A glutamate stood out at this site, an acidic side chain in a loop beside a strand surface of methionine, isoleucine, valine and histidines. It belonged to the target, a NirD/YgiW/YdeI family stress tolerance protein from Rahnella, or possibly one domain of it. The binder was a nanobody. Every structure and binding outcome here was computed, with no affinity measurement behind it.

Target: MVKKSALLIMLFPMFALANHSHTREVTVAQAKTLRDDARVMLTGKIISYAGDDDRYWFQDSTGKIRIDVDDDDDDDERRLIGKTVHIIGDVDKDDGRVEIDVDHVVVGN

Starting nanobody: QVQLQESGGGLVQPGGSLRLSCAASGTSGLGALMGWYRQAPGKERELVASILDDGSTNYAESVEGRFTISRDNVKNTLYLQMNSLKPEDTAMYYCRDLTRNSWGQGTQVTVSS

Predicted complex (target, then binder):
């Protein structure tokens, strides 16, 4: 009886998961206009450390945005400064600030 | 340099299935990040699905649950299994090696009754 009500609540997690799997390839400028939790792929350069653990500045021809890199391999992220990369992650909007929560980084053109 | 050749496109009825293949040659294998893109007439080319060398996948909202991307690193071939096809899936489908920024020439998929 009670479990049937819990199944209806699970639709919210499935909706959030569906948003997470909808990936669009965008520029930095476009990413800043998207909704919170929009899933994106961007191409650009990691240009410097941004002063917080696992945060870097990422830049393309349209602008610069802070990225938060999930770092199971910490040493690899520091090697990425100066390199052109593809990043895949989610838009994170908080208190007027926008960044990308990155879960994949691939070096390439 | 890598050369990519798509195959498996064709005409199919709504609700049908197709499997696209993309054979890579001229290198030691598929790039770390591979993707399928599509372009319908009069529209911009869009990402359909991508796959990393660790097997992680990402899909466009319009195809999630219907399409499956996979890679065979022994055969150096990228696949797109397309199920429950709809007329709006009609497009030229392109294989891309994002690591090397290389494109195939495309294979046409037409979904029509």
């Amino acid at each position: 009886m009670v479990k049937k009500s819990a199944l209806l609540i699970m639709l919210f997690p499935m909706f959030a998961l569906a948003n997470h799997s909808h990936t669009r390839e965008v520029t930095v400028a476009q990413a800043k206009t998207l909704r919170d939790d929009a899933r994106v792929m961007l191409t650009g350069k990691i240009i410097s450390y941004a002063g917080d653990d696992d945060r870097y500045w990422f830049q393309d021809s349209t602008g610069k945005i802070r990225i938060d890199v999930d770092d199971d391999d910490d040493d690899d992220e520091r090697r990425l400064i100066g390199k052109t990369v593809h990043i895949i992650g989610d838009v994170d909007k908080d208190d007027g600030r926008v960044e990308i929560d990155v879960d994949h980084v691939v070096v390439g053109n | 340099q890598v050369q990519l050749q798509e195959s498996g496109g064709g005409l199919v009825q709504p609700g049908g299935s197709l499997r696209l293949s993309c054979a890579a040659s001229g290198t030691s294998g598929l790039g770390a990040l591979m993707g399928w893109y599509r372009q319908a007439p009069g529209k911009e080319r869009e990402l359909v699905a991508s796959i990393l060398d660790d097997g992680s996948t990402n899909y466009a909202e319009s195809v999630e649950g219907r399409f499956t991307i996979s890679r065979d690193n022994v055969k150096n071939t990228l696949y797109l299994q397309m199920n429950s096809l709809k007329p709006e899936d009609t497009a030229m489908y392109y294989c891309r090696d994002l690591t090397r920024n290389s494109w195939g020439q495309g294979t046409q998929v037409t979904v029509s009754s």

Residues were numbered sequentially along each chain, not by an antibody scheme. In the starting model, that glutamate, E25, formed a salt bridge with the binder's R96 and a hydrogen bond with its Y37. Binder residues L33, L47, L52 and L98 lay on the strand surface, among target M41, H86, H104 and V106. The binder's N58 and Y59 hydrogen-bonded to target T23, with N58 also reaching R39, and its E61 rested against target H22.

## Step 1: S50Y and N101S

The predicted effect of S50Y with N101S on affinity was beneficial. In CDR2, S50 had made no lasting contact, whereas Y50 lay against target T23 and I88 and hydrogen-bonded to T23. A tyrosine can cover nonpolar surface while still offering a hydroxyl. In CDR3, N101 had only grazed target N109, but S101 hydrogen-bonded to its backbone.

Nearby, the binder's T99 gained a backbone hydrogen bond with N109. Its N58 exchanged the bond to target R39 for bonds to the backbone of S21 and T23, and its Y59 lost the backbone bond to T23. Neither replacement could be credited alone, and both were carried forward.

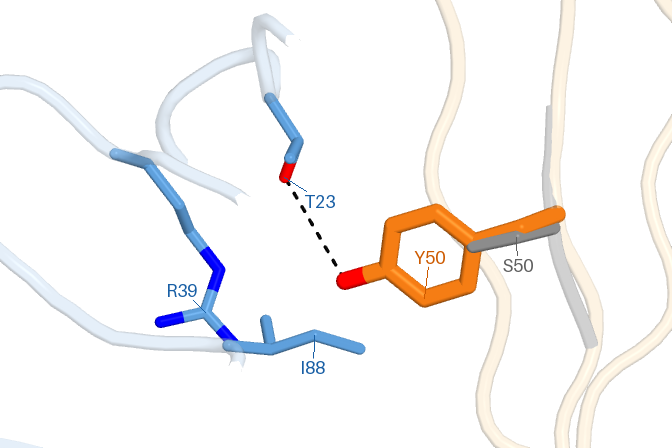
S50Y beside target T23, R39 and I88, with the old side chain gray, the new one orange and the target's residues blue. These views use one predicted model apiece and draw its polar contacts as dashes; some don't hold up in repeat predictions, and the text doesn't count them.

## Step 2: L33T and S101T

With L33T and S101T, the binder was expected to bind much less avidly than the best design so far. L33, in CDR1, had nestled against target H86, I88 and V106, while S101 had bonded to the backbone of N109. The variant could not be placed reliably on the target. Threonine's shorter, more polar side chain might have covered the patch poorly at 33, but the two replacements could not be separated. Both were dropped.

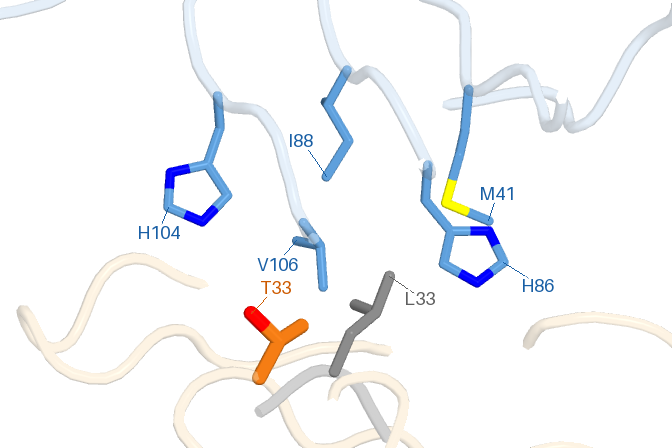
L33T with target M41, H86, I88, H104 and V106.

## Step 3: L33R

Binding-wise, the L33R variant was predicted to be severely impaired, and leucine stayed. No dependable complex emerged, so the arginine's contacts were unknown. This time position 33 had changed alone, suggesting that a long, charged side chain was a poor match for the largely nonpolar patch of target H86, I88 and V106.

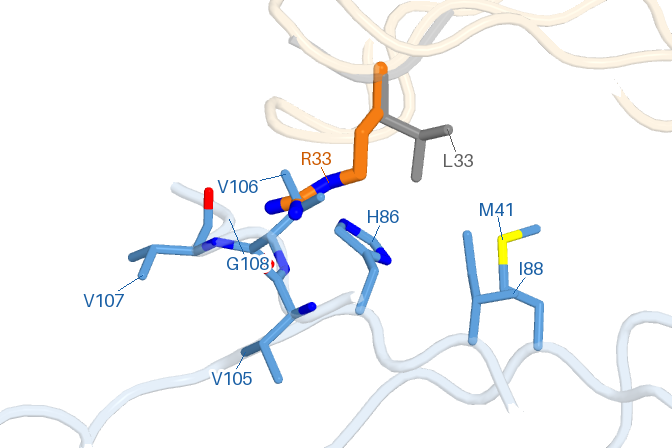
L33R, laid onto the earlier design's pose, with target M41, H86, I88 and V105 through G108.

## Step 4: R96L

The computed effect of R96L on affinity was strongly detrimental. R96, in CDR3, had supplied the positive partner for target E25, and leucine could offer that carboxylate neither charge nor a side-chain hydrogen bond. The model settled on no trustworthy binding arrangement, plausibly because the salt bridge had helped to anchor it. Arginine was retained.

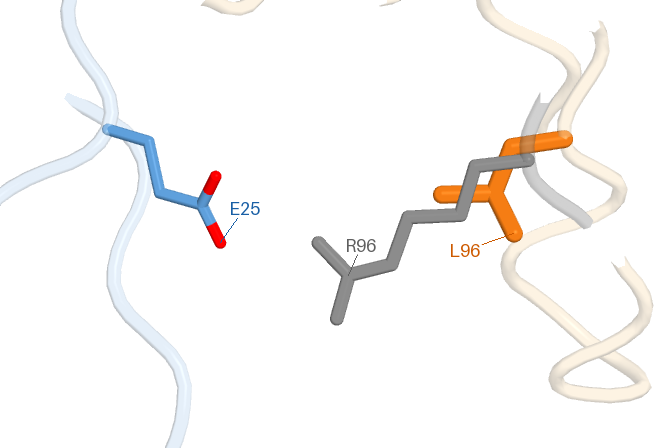
R96L and target E25.

## Step 5: L52F

With L52F, the binder was predicted to bind less avidly. L52, in CDR2, had rested on target H104. The phenylalanine kept that contact and also reached I88, but the binder's L33 came away from target H86. The larger ring may have gained its extra surface at the expense of a neighbor's fit. It was not kept.

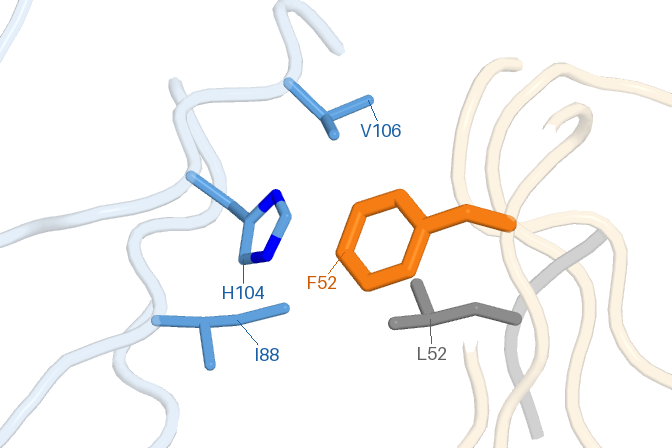
L52F near target I88, H104 and V106.

## Step 6: L98I and T99I

In modelled binding, the variant with L98I and T99I was impaired. At CDR3 position 98, isoleucine still lay on target M41 and H86, but leucine's backbone hydrogen bond to H86 was gone. I99 met target V106 and G108 in place of T99's backbone bond with N109. The binder's Y50 also gained contact with M41. Added nonpolar contact apparently did not make up for the lost hydrogen bonds, though neither replacement could be blamed individually. Both were set aside.

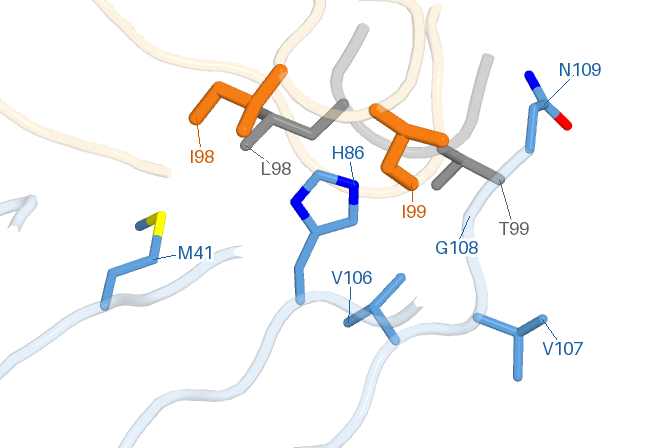
L98I and T99I with target M41, H86 and V106 through N109.

## Step 7: L52P

The expected effect of L52P on affinity was detrimental, so it was discarded. Proline still touched target H104, and the binder's Y50 picked up M41. Further along CDR2, however, N58 lost its hydrogen bonds to the backbone of target S21 and T23. Proline restricts its own backbone and may have shifted the loop enough to break them.

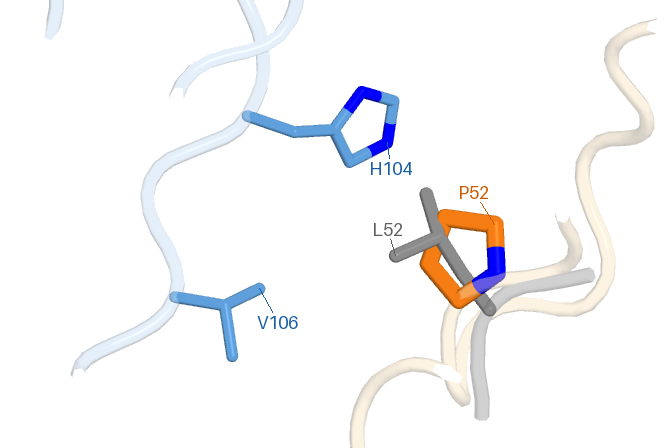
L52P next to target H104 and V106.

## Step 8: L52E and S56T

With L52E and S56T, the binder was expected to bind far less avidly. Both CDR2 positions had faced target H104, L52 closely and S56 only glancingly, and the variant had no reliable placement. Putting a carboxylate where leucine had been seemed the likelier cause, since burying a charge is costly, but S56T was never tried alone. Neither was adopted.

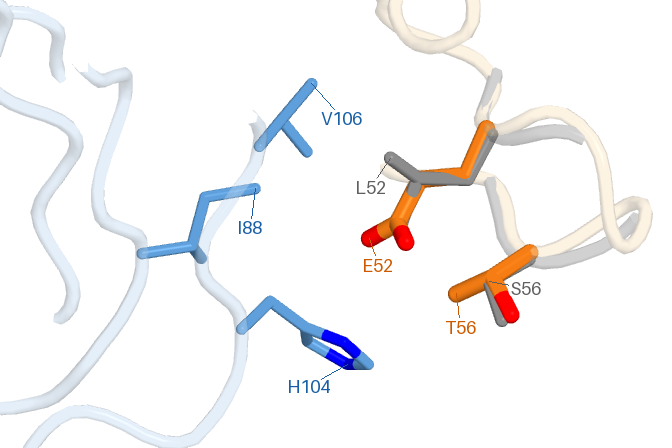
L52E and S56T with target I88, H104 and V106.

## Step 9: L52S

Predicted binding of the L52S variant was greatly impaired, and again no convincing complex formed. Serine probably offered too little nonpolar surface to cover target H104 as leucine had. Phenylalanine and proline, both nonpolar, had at least preserved that contact. Leucine remained in place.

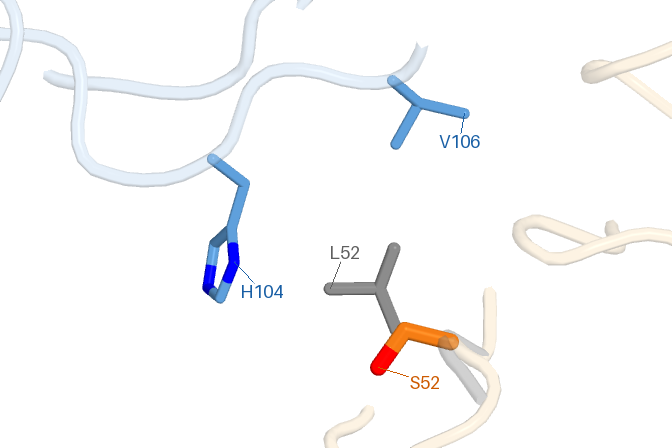
L52S, laid onto the earlier design's pose, beside target H104 and V106.

## Step 10: R100T

For R100T, essentially no effect on affinity was expected. Arginine and threonine alike merely brushed target N109. Unlike R96, this CDR3 arginine had no salt bridge to the target to lose, which probably explained why its charge was dispensable. The best design so far kept R100.

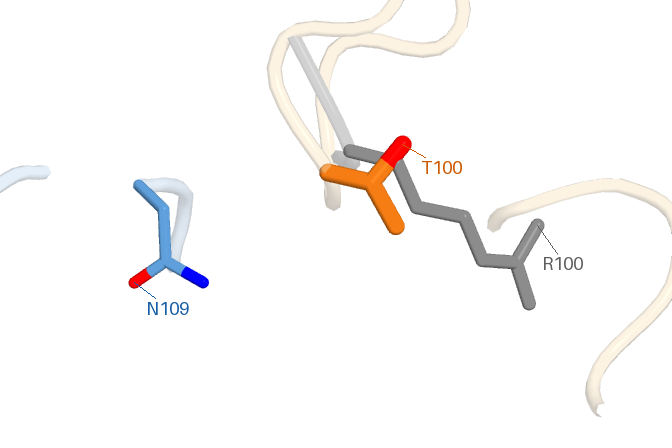
R100T and target N109.

## Step 11: R96N

With R96N, the binder was predicted to bind less avidly. The salt bridge to target E25 disappeared, and the short, neutral asparagine found no stable contact in its place. The penalty was milder than for leucine, perhaps because a polar group was easier to accommodate here. Both results pointed to a need for arginine's reach and charge, and R96 stayed.

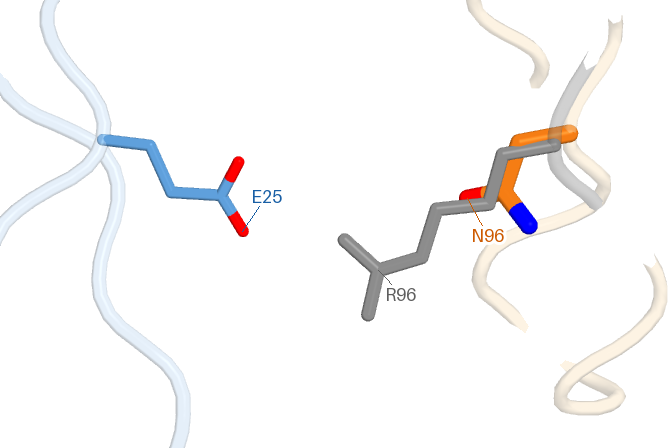
R96N and target E25.

## Step 12: Y59R

Binding-wise, the Y59R variant was predicted to be improved, and it became the best design so far. Y59, in CDR2, had only skimmed target H22 and T23. R59 restored the backbone-to-backbone hydrogen bond with T23 seen in the starting model, and the binder's framework L47 came to rest on target E25. Meanwhile, binder N58 lost its bond to the T23 backbone, and T99 its bond to N109. Because R59 bonded through its main chain, the contacts did not explain why arginine in particular helped.

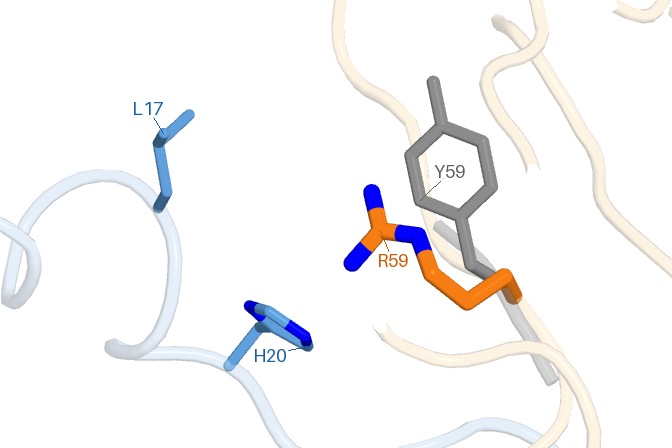
Y59R with target L17 and H20.

## Step 13: N58S

The modelled effect of N58S on affinity was beneficial. N58 had lain against target T23, hydrogen-bonding to it and to the backbone of S21. The smaller serine concentrated on T23, bonding to both its side chain and its backbone. A short hydroxyl side chain may have fitted better where the two chains ran close together. Although the binder's framework E64 lost a hydrogen bond to target H22, S58 was carried forward.

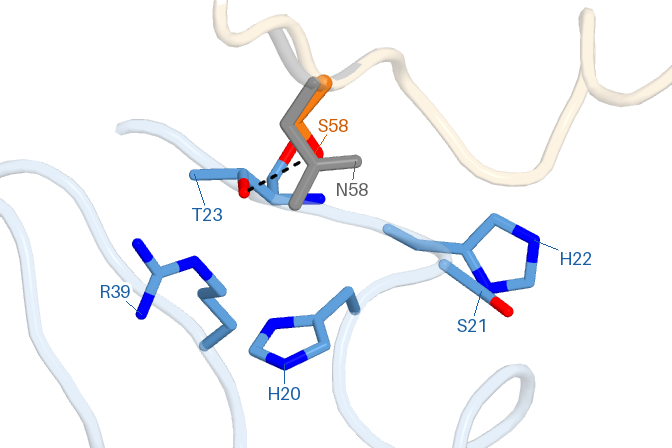
N58S alongside target H20, S21, H22, T23 and R39.

## Step 14: L52W

With L52W, the binder was expected to bind much less avidly than the best design so far, which now carried R59 and S58. Leucine's contact with target H104 gave way to a model with no credible placement. Tryptophan, bulkier still than phenylalanine, probably exceeded the space available, so nonpolar character alone was not enough. It was rejected.

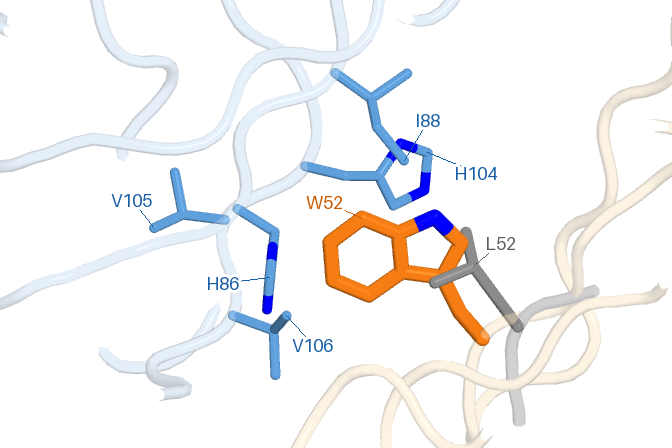
L52W among target H86, I88, H104, V105 and V106.

## Step 15: S58K

In computed binding, the S58K variant was badly impaired and yielded no reliable complex. Lysine removed the compact hydroxyl side chain from beside target T23. Its length may have crowded the closely paired chains, and its positive charge may have been unwelcome near target R39. Serine was kept.

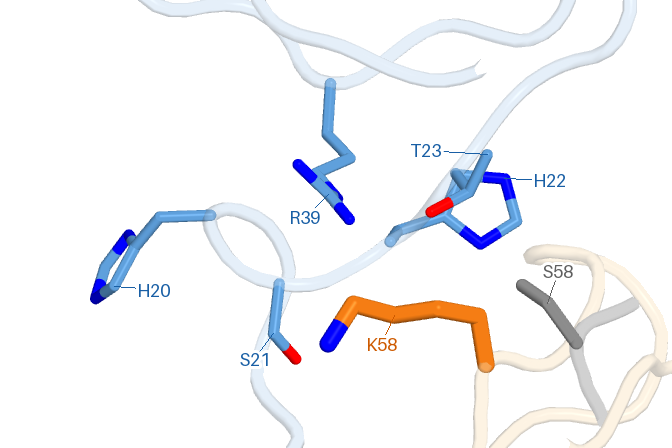
S58K alongside target H20, S21, H22, T23 and R39.

## Step 16: R59V

The predicted effect of R59V on affinity was detrimental, and R59 stayed. The backbone hydrogen bond with target T23 was lost, leaving valine in only faint contact with S21, H22 and T23. Valine has the same backbone groups as arginine, so the side chain presumably acted indirectly, by influencing how this stretch lay against the target.

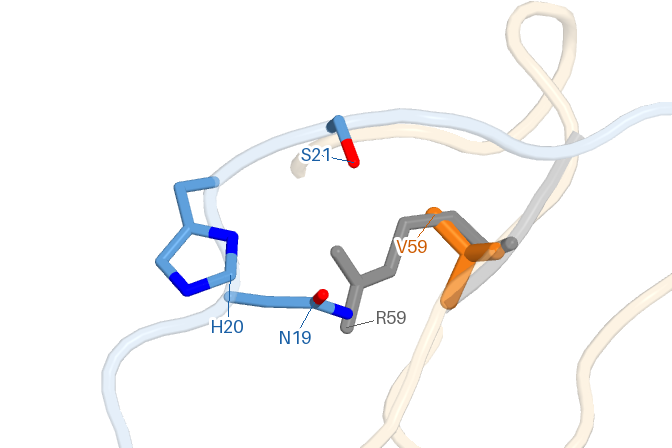
R59V with target N19, H20 and S21.

## Step 17: L52W and L98F

With L52W and L98F, the binder was predicted to bind far less avidly. Here W52 could be placed, against target H104 and V106. F98 lay on M41 and H86 but lacked leucine's backbone hydrogen bond to H86. The binder's Y50 and E64 gained hydrogen bonds to target T23 and H22, respectively, yet its L33 lost contact with H86, I88 and V106. The large rings may have pushed L33 off its patch. Since L52W alone had already fared very poorly, the share of L98F was unclear. Neither was kept.

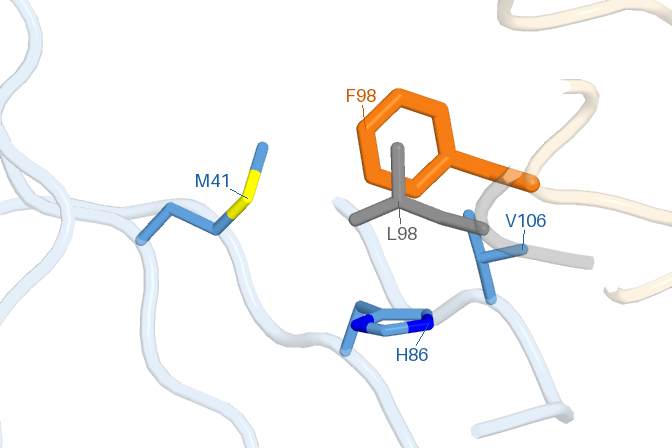
L98F with target M41, H86 and V106.

## The best design

The best design overall came from step 13 and carried S50Y, N58S, Y59R and N101S. Its predicted binding was far better than that of the starting nanobody, and its interface was modelled with confidence.

Final nanobody: QVQLQESGGGLVQPGGSLRLSCAASGTSGLGALMGWYRQAPGKERELVAYILDDGSTSRAESVEGRFTISRDNVKNTLYLQMNSLKPEDTAMYYCRDLTRSSWGQGTQVTVSS

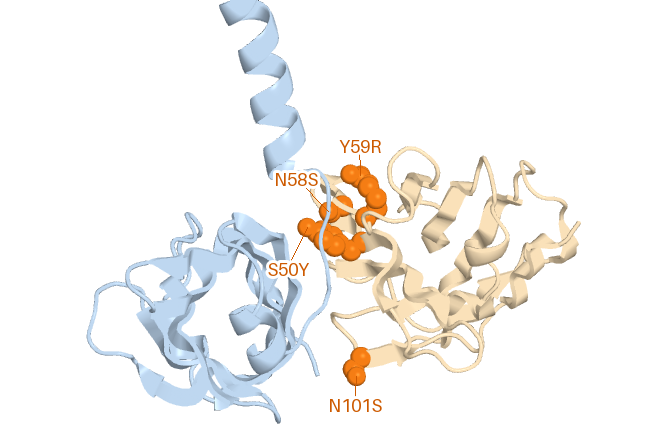
The whole final complex, with the target pale blue, the binder pale orange and the side chains that differ from the start as orange spheres.

## What this target wanted

On the strand surface, the predictions favored medium-sized nonpolar side chains: binder L33 against target M41, H86, I88 and V106, L52 against H104, and L98 against H86, with its backbone hydrogen bond intact. Target E25 called for a long, positive partner, supplied by binder R96 and supported by Y37 and L47.

Along the target's T23 loop, the models preferred a small hydrogen-bonding serine at binder position 58 and arginine at 59, whose backbone paired with T23, while framework E61 and E64 lay against H22. Binder Y50, spanning target T23, M41 and I88, and S101, bonded to the backbone of N109, were favored as a pair. Position 100 tolerated threonine.

The predictions argued against arginine at 33, neutral replacements at 96, lysine at 58, valine at 59, and serine, proline or aromatic rings at 52. Added bulk or nonpolar contact was not favored when it came at the cost of L33's fit or the backbone hydrogen bonds.